# Mutating a minibinder against an ENTH domain-containing protein

The target was an ENTH domain-containing protein from Euteleostomi.

Target sequence: MDLSKMTVSINKAINTQEAAVKEKHARTCILGTHHERGAQTFWAAVNRLPLSSNAVLCWKFCHVFHKLLRDGHPNVLKDSLRYKNELIDMSRMWGHLSDGYGQLCSIYLKLLNTKMDFHTKNPRFPGNLQMTDRQLDEAGENDVNNL

Starting binder sequence: MTPEEFLALIEEQRARRRALGKERGDGGPLPDMIESVEDLFIALDRLTKRLERSGKKMSKTLRRELRKNSEALQEYLKFLYRIEEEEDAR

Here is the predicted structure of the unmutated complex.
């Protein structure tokens, strides 16, 4: 996959237009994380976006990032942990606004931090929480052994 | 609210959105966000039930984490539903 194609898709998915994120562009972002085995291109593109000054931009970021945590490469989590404090700070900033997309951003950022915390504490569970019967048995055995 | 009661609420809200979704055409951001959070709650609840059925003892820590996250998702969804009702009333 061409990294410039992924960057274009990130910018088309995360923009200021008040419309749903297009699934085509979100899928390209997900596939890109699998090709590079991480989220470096995603964060490089996102770091250029003024997420704190435009609520539509911010909630689209949240929506795409959620899809990456769910369906992207497992290293998306690892590559994202350094940004947790910035996401928490953004959630608090947006939470002081009384209406509109600010409330959506505050809640979504909070959800994403909760999800990252869960997977950090429970690395055996995949981002989409889909497990084979074997994976589930192994997760239960490991939990008992770590009491 | 029990997870079973909340799953029923999710189905009620999905039925409501289906009835209204064509009238709101542009989609907006809220229905997509709500659906994603609903899917996460459903997936977490399914995982919890499969772990309970596995016959393995679940640690106190894992049980607490699953419960905490399930309750947090319920609160997030309740807040999102209130925002959706406010949008619909305009």
């Amino acid at each position: 996959m061409d990294l410039s194609k992924m960057t274009v898709s990130i910018n088309k998915a995360i923009n200021t237009q008040e419309a749903a994120v297009k699934e085509k562009h979100a899928r390209t972002c997900i596939l890109g994380t699998h090709h590079e085995r991480g989220a470096q291109t995603f964060w490089a593109a996102v770091n250029r976006l003024p997420l704190s000054s435009n609520a539509v931009l911010c909630w689209k970021f949240c929506h795409v990032f959620h899809k990456l945590l769910r369906d992207g490469h497992p290293n998306v989590l690892k590559d994202s942990l350094r940004y947790k404090n910035e996401l928490i700070d953004m959630s608090r900033m947006w939470g002081h606004l009384s209406d509109g997309y600010g409330q959506l951003c505050s809640i979504y950022l909070k959800l994403l931090n909760t999800k990252m915390d869960f997977h950090t504490k429970n690395p055996r569970f995949p981002g989409n929480l889909q497990m084979t019967d074997r994976q589930l048995d192994e997760a239960g055995e490991n939990d008992v052994n770590n009491l | 609210m029990t997870p079973e009661e909340f799953l029923a609420l999710i189905e009620e809200q999905r039925a409501r959105r289906r009835a209204l979704g064509k009238e709101r055409g542009d989609g907006g951001p809220l229905p997509d966000m709500i659906e994603s959070v609903e899917d996460l709650f459903i997936a977490l609840d399914r995982l919890t039930k499969r772990l309970e059925r596995s016959g393995k003892k679940m640690s106190k820590t894992l049980r607490r984490e699953l419960r905490k996250n399930s309750e947090a998702l319920q609160e997030y969804l309740k807040f999102l539903y209130r925002i959706e009702e406010e949008e619909d009333a305009r």

All structures and effects on binding described here were computed, not measured.

1. P29L+F79N was predicted to be strongly beneficial. In the binder's second helix, L29 kept proline's contact with target W59 and traded target Y101 for A19 and K60. In the third helix, N79 still touched target I107 but no longer Q103. Either mutation could have supplied the gain, and both entered the working design.

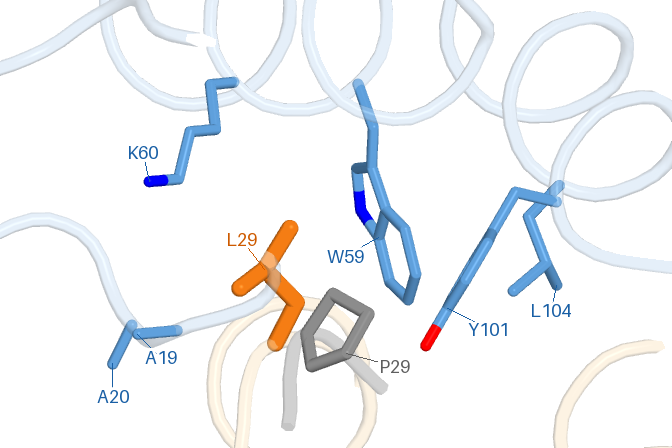
P29L near target A19, W59, K60 and Y101, with the old side chain gray, the new one orange and target residues blue. The close-ups each come from a single predicted structure, whose polar contacts are dashed; only those that persist from model to model count as bonds in the text.

2. S36I+L62P was predicted to be strongly deleterious. The binder docked differently, moving position 36 from the edge of target H63, H66 and Y108 to K110, L111 and T114. Position 62 lost target F125 and D143. Proline may have disturbed the third helix, although its effect was not isolated.

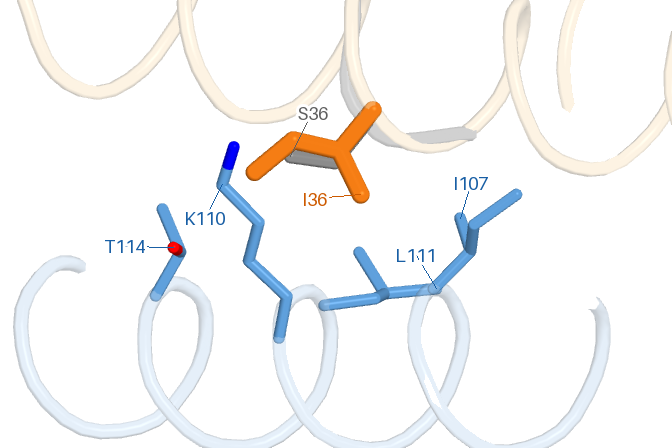
S36I near target K110, L111 and T114, with the old binder overlaid on the new pose.

3. For E87R, the prediction was strongly beneficial. Glutamate near the end of the third helix had no persistent partner, and arginine only grazed target Y101 and L104. Elsewhere, binder S36 gained a hydrogen bond to target H66, and binder L40 met target L111. These modest changes did not fully explain the gain. R87 was kept.

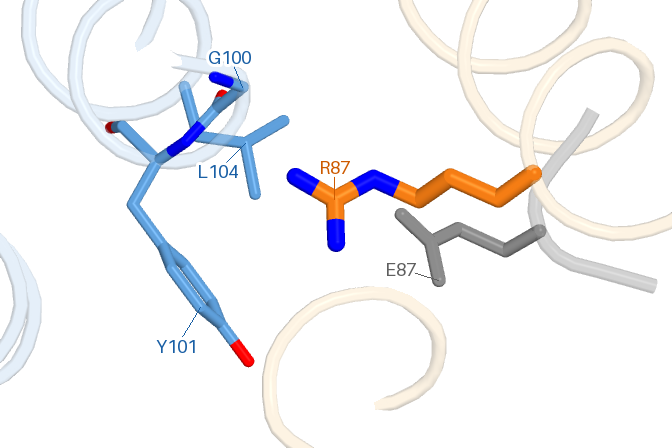
E87R beside target G100, Y101 and L104.

4. S36K was predicted to be strongly deleterious. Lysine gave up serine's hydrogen bond to target H66, lay against H63 and formed a salt bridge with E23, but also approached the positive K67. Binder M33 lost target L104 and I107. Repulsion and disturbed packing probably outweighed the new ion pair.

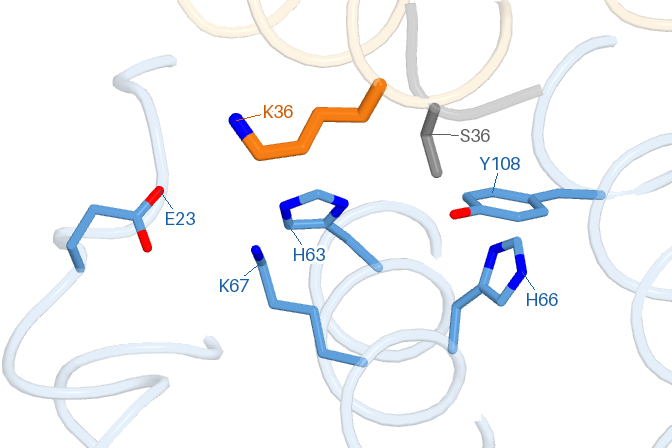
S36K among target E23, H63, H66 and K67.

5. D32V+K56L+K57G+S59Y was also predicted to be strongly deleterious. The original residues had made light contacts at most, including those of the binder's loop lysines with target D137 and G140. The candidate could not be placed reliably on the target, so the cause remained unclear.

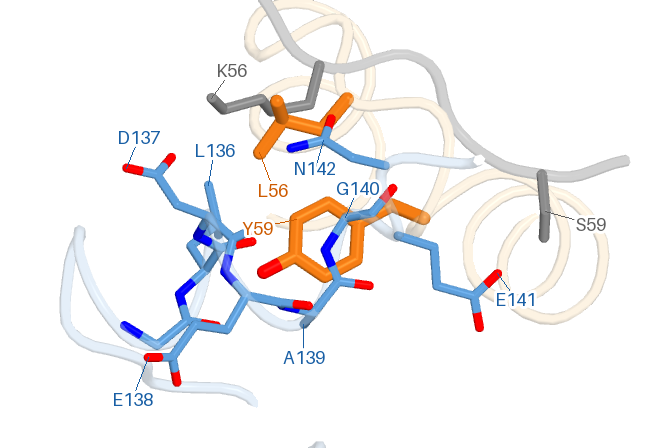
S59Y and K56L near target D137, G140 and E141, with the candidate overlaid on the earlier pose.

6. S54A+L62I had a strongly deleterious predicted effect. A54 lost serine's faint contact with target D137, while I62 retained target F125 and added D143. Farther away, binder M33 left target L104 and I107, and binder L40 left target L111. The local contacts did little to explain so large a penalty.

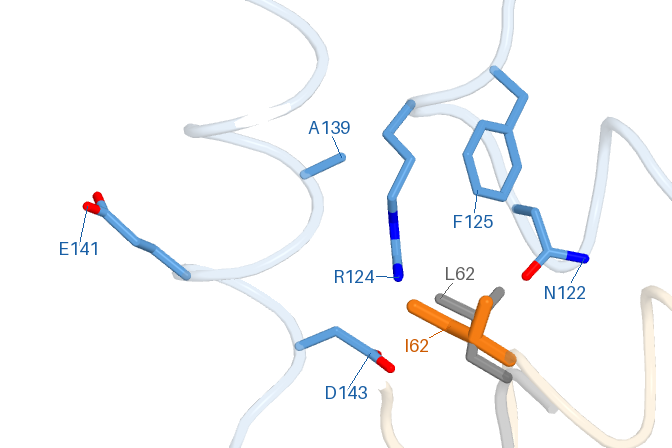
L62I beside target F125 and D143.

7. K57M+L62A+L80V+I83V was predicted to be strongly deleterious. In the loop, M57 only brushed target D143 and V144. A62 lost target F125, V80 shifted from target I107 to L104, and V83 kept target L104 but lost Q103. Shortening three hydrophobic side chains together may have loosened the third helix's fit.

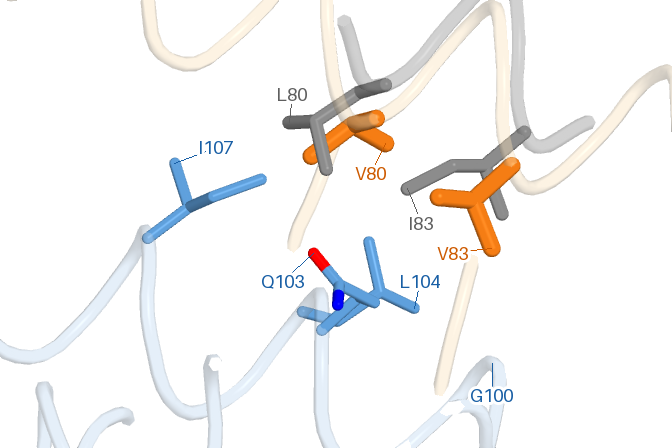
I83V and L80V facing target Q103, L104 and I107.

8. The prediction for L29P+M33Y+R64L+K68I was strongly deleterious. P29 lost target Y101, and Y33 kept target W59 and Y108 without methionine's reach to L104 and I107. Neither L64 nor I68 engaged the target. Removing the binder's positive charge near target K121 apparently could not offset the other changes.

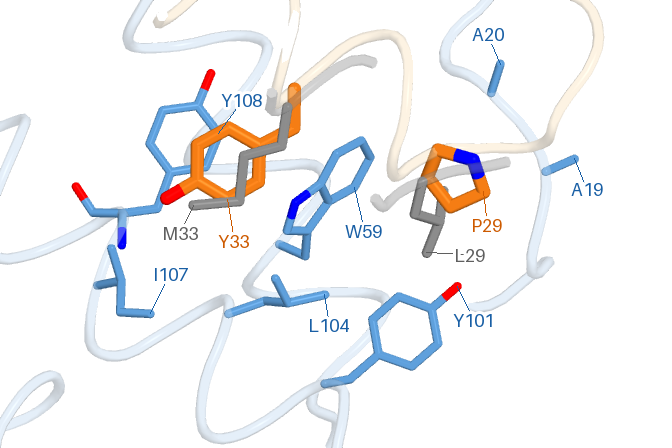
M33Y and L29P near target W59, Y101, L104 and Y108.

9. M33V+A43L+L47W+I83S was predicted to be strongly deleterious, and no dependable complex emerged. Binder M33 and I83 had both touched target L104, while binder A43 and L47 had shared target L129. Shrinking the first pair may have left gaps, and enlarging the second may have caused crowding.

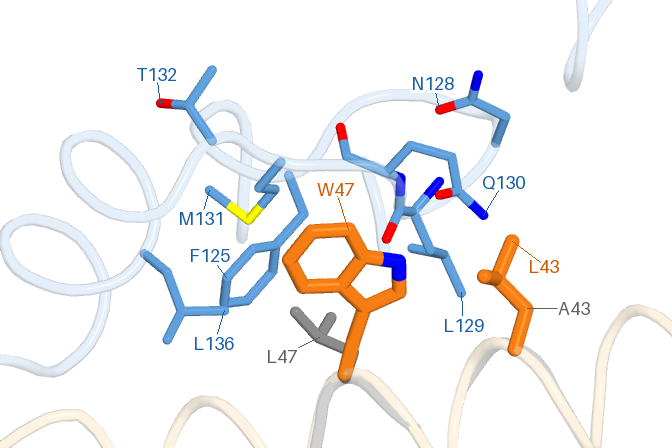
L47W and A43L near target F125, L129 and M131, with the candidate overlaid on the earlier pose.

10. L40E was predicted to be neutral. In the second helix, it exchanged a hydrophobic contact with target L111 for a hydrogen bond to H66 and salt bridges with R70 and K115. Glutamate suited this basic patch, but lost packing and the cost of shedding water may have cancelled the benefit. The working design kept L40.

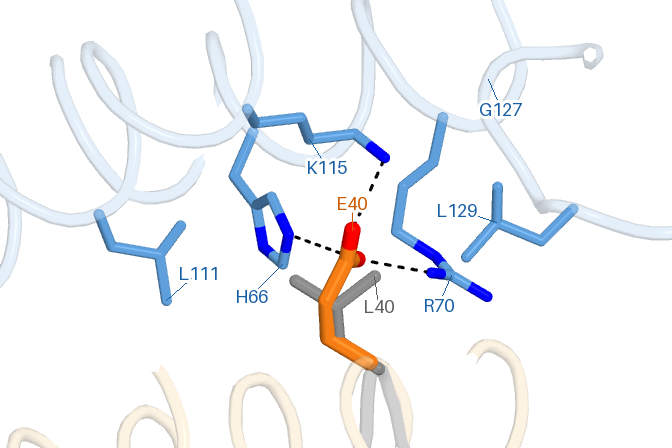
L40E among target H66, R70, L111 and K115.

11. A43L+L62N was predicted to be strongly deleterious. The binder adopted another pose, in which L43 touched target F125, M131 and L136 as well as L129. Polar N62 lost leucine's contact with target F125 and found no lasting replacement. Either added bulk at 43 or lost hydrophobicity at 62 could have prompted the shift.

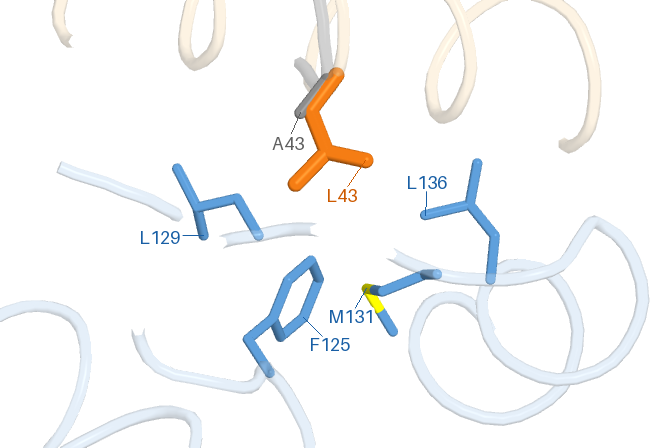
A43L near target F125, L129, M131 and L136, with the old binder overlaid on the new pose.

12. D26K+M33I+S36Y+L40E was predicted to be beneficial. Y36 replaced serine's hydrogen bond with broad contact across target H63, H66, K67 and R70, while E40 again paired with target R70 and K115. I33 kept target W59 and Y108, exchanging L104 and I107 for H63. Loop position 26 remained unengaged. Since L40E alone had been neutral, the gain probably needed at least one other mutation, plausibly S36Y. All four joined the working design.

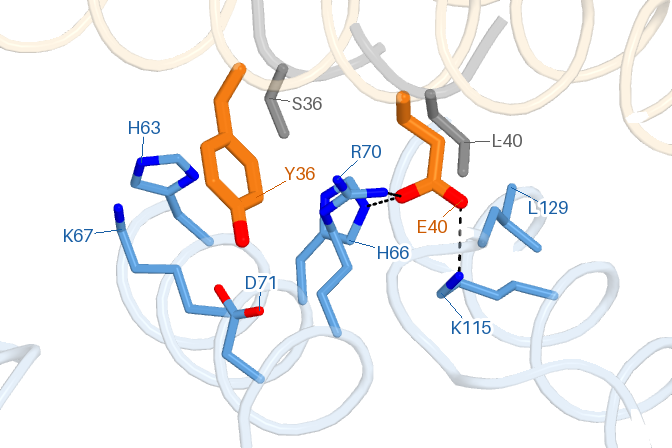
L40E and S36Y facing target H63, H66, K67, R70 and K115.

13. L44R+L62F+N69D+L73N proved neutral in the prediction. F62 added target F118 and N122 to leucine's contacts. R44 also reached target F118, but brought positive charge near K115. D69 lost target F118, and N73 stayed against target L111. Gains and losses may have balanced, and the candidate was not adopted.

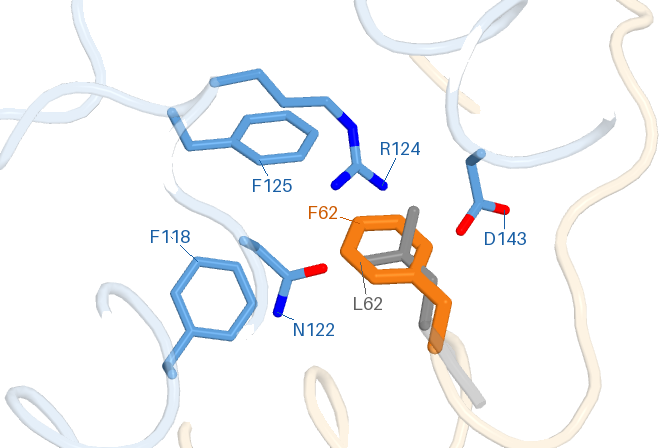
L62F among target F118, N122, F125 and D143.

14. L44Y+E75M was predicted to be neutral too. Y44 preserved the contact with target L129 and added F118, whereas M75 touched target I107 more lightly than glutamate had. Position 44 seemed to have room for a ring, but the working design was unchanged.

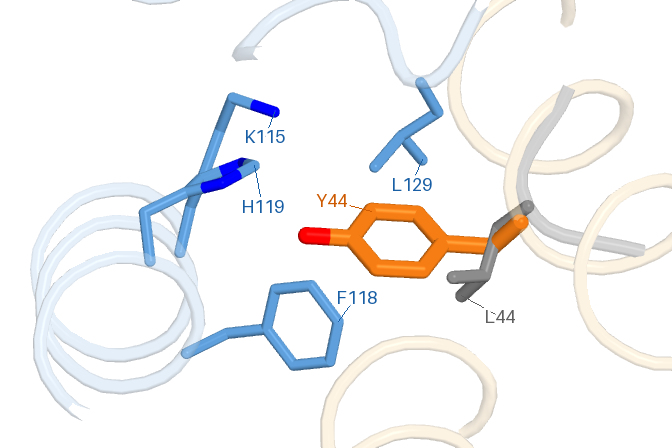
L44Y beside target F118 and L129.

15. G28P+L47M+E75M+Y76W was predicted to be deleterious. P28, like glycine, skimmed target A20. M47 added target M131, and M75 lost target I107. W76 retained tyrosine's hydrophobic neighbors but lost its hydrogen bonds to target W59 and the L104 backbone. The missing hydroxyl was a plausible cause, though it was not tested alone.

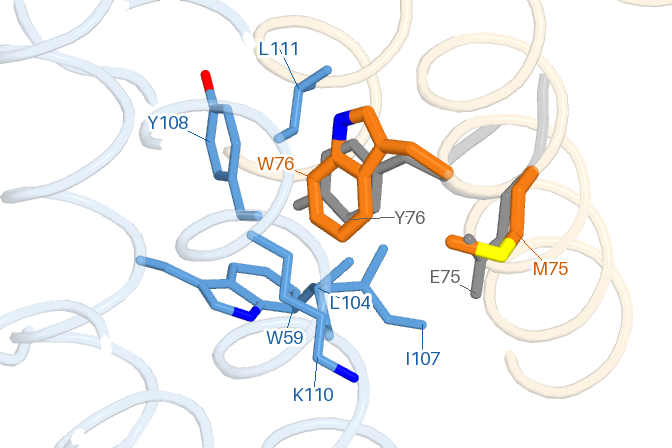
Y76W and E75M near target W59, L104, I107 and Y108.

16. K56N had a neutral predicted effect and was not retained. Asparagine in the binder's loop still rested against target G140 and E141 but lacked lysine's hydrogen bond to the D137 backbone. That bond and the positive charge therefore appeared dispensable.

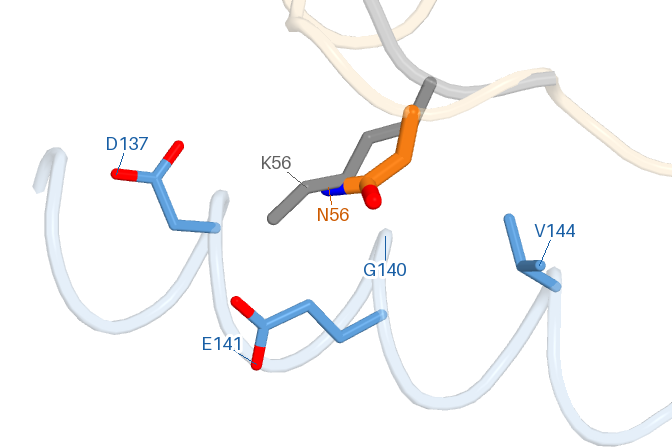
K56N near target D137, G140 and E141.

17. I33Y+Y36E+L62M+N69L was predicted to be deleterious. Y33 left target Y108, reaching A20 and hydrogen bonding to the V21 backbone. E36 formed a salt bridge with target K67 but gave up H63, H66 and R70. M62 preserved leucine's contacts, and L69 added target K115. One ion pair may have been a poor substitute for the broad surface of Y36.

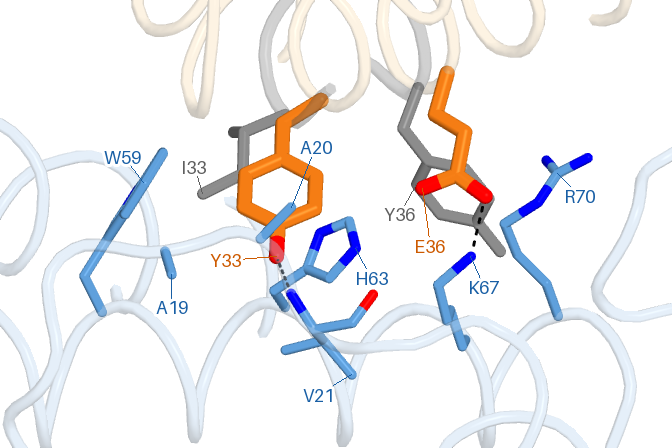
Y36E and I33Y near target V21, W59, H63, K67 and R70.

Candidate 12 was the best design overall, with a confidently modelled interface and a large predicted improvement over the start. It carried D26K+P29L+M33I+S36Y+L40E+F79N+E87R.

Final binder sequence: MTPEEFLALIEEQRARRRALGKERGKGGLLPDIIEYVEDEFIALDRLTKRLERSGKKMSKTLRRELRKNSEALQEYLKNLYRIEEERDAR

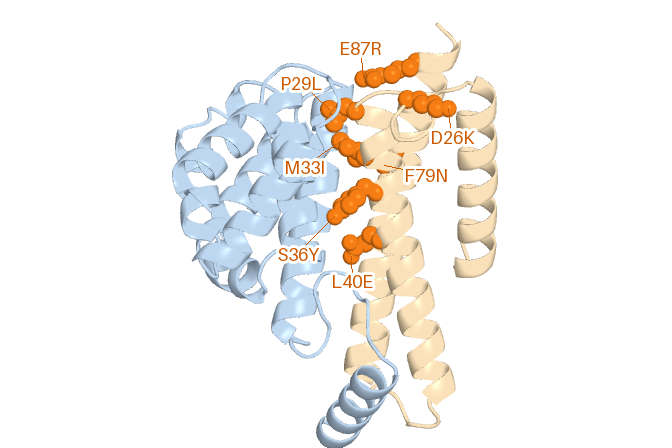
The final complex, with the target pale blue, the binder pale orange and side chains that differ from the start as orange spheres.

The predictions favored a binder with two helices covering the target's hydrophobic patches. Aliphatic binder residues L29 and I33 lay against target W59, and binder L80 and I83 covered target L104. Between them, binder Y76 combined ring contacts with hydrogen bonds. Around target F125 and L129, the favored arrangement was a small binder A43 beside L47, L51 and a sizeable hydrophobic residue at 62.

At the target's H63, H66, K67, R70 and K115 patch, the predictions favored tyrosine at binder position 36 with glutamate at 40. Arginine at binder position 87 gave the clearest single gain and, in the final model, paired with target E18 and hydrogen bonded to Y101. Binder R50 and E65 supplied salt bridges to target D133 and K121, but were never varied. Positions 44 and 56 appeared tolerant.

The clearest thing to avoid was lysine at binder position 36. Candidates with tyrosine at 33, leucine at 43, tryptophan at 76, or proline, alanine, asparagine or isoleucine at 62 were also disfavored, although each carried other mutations that could share the blame.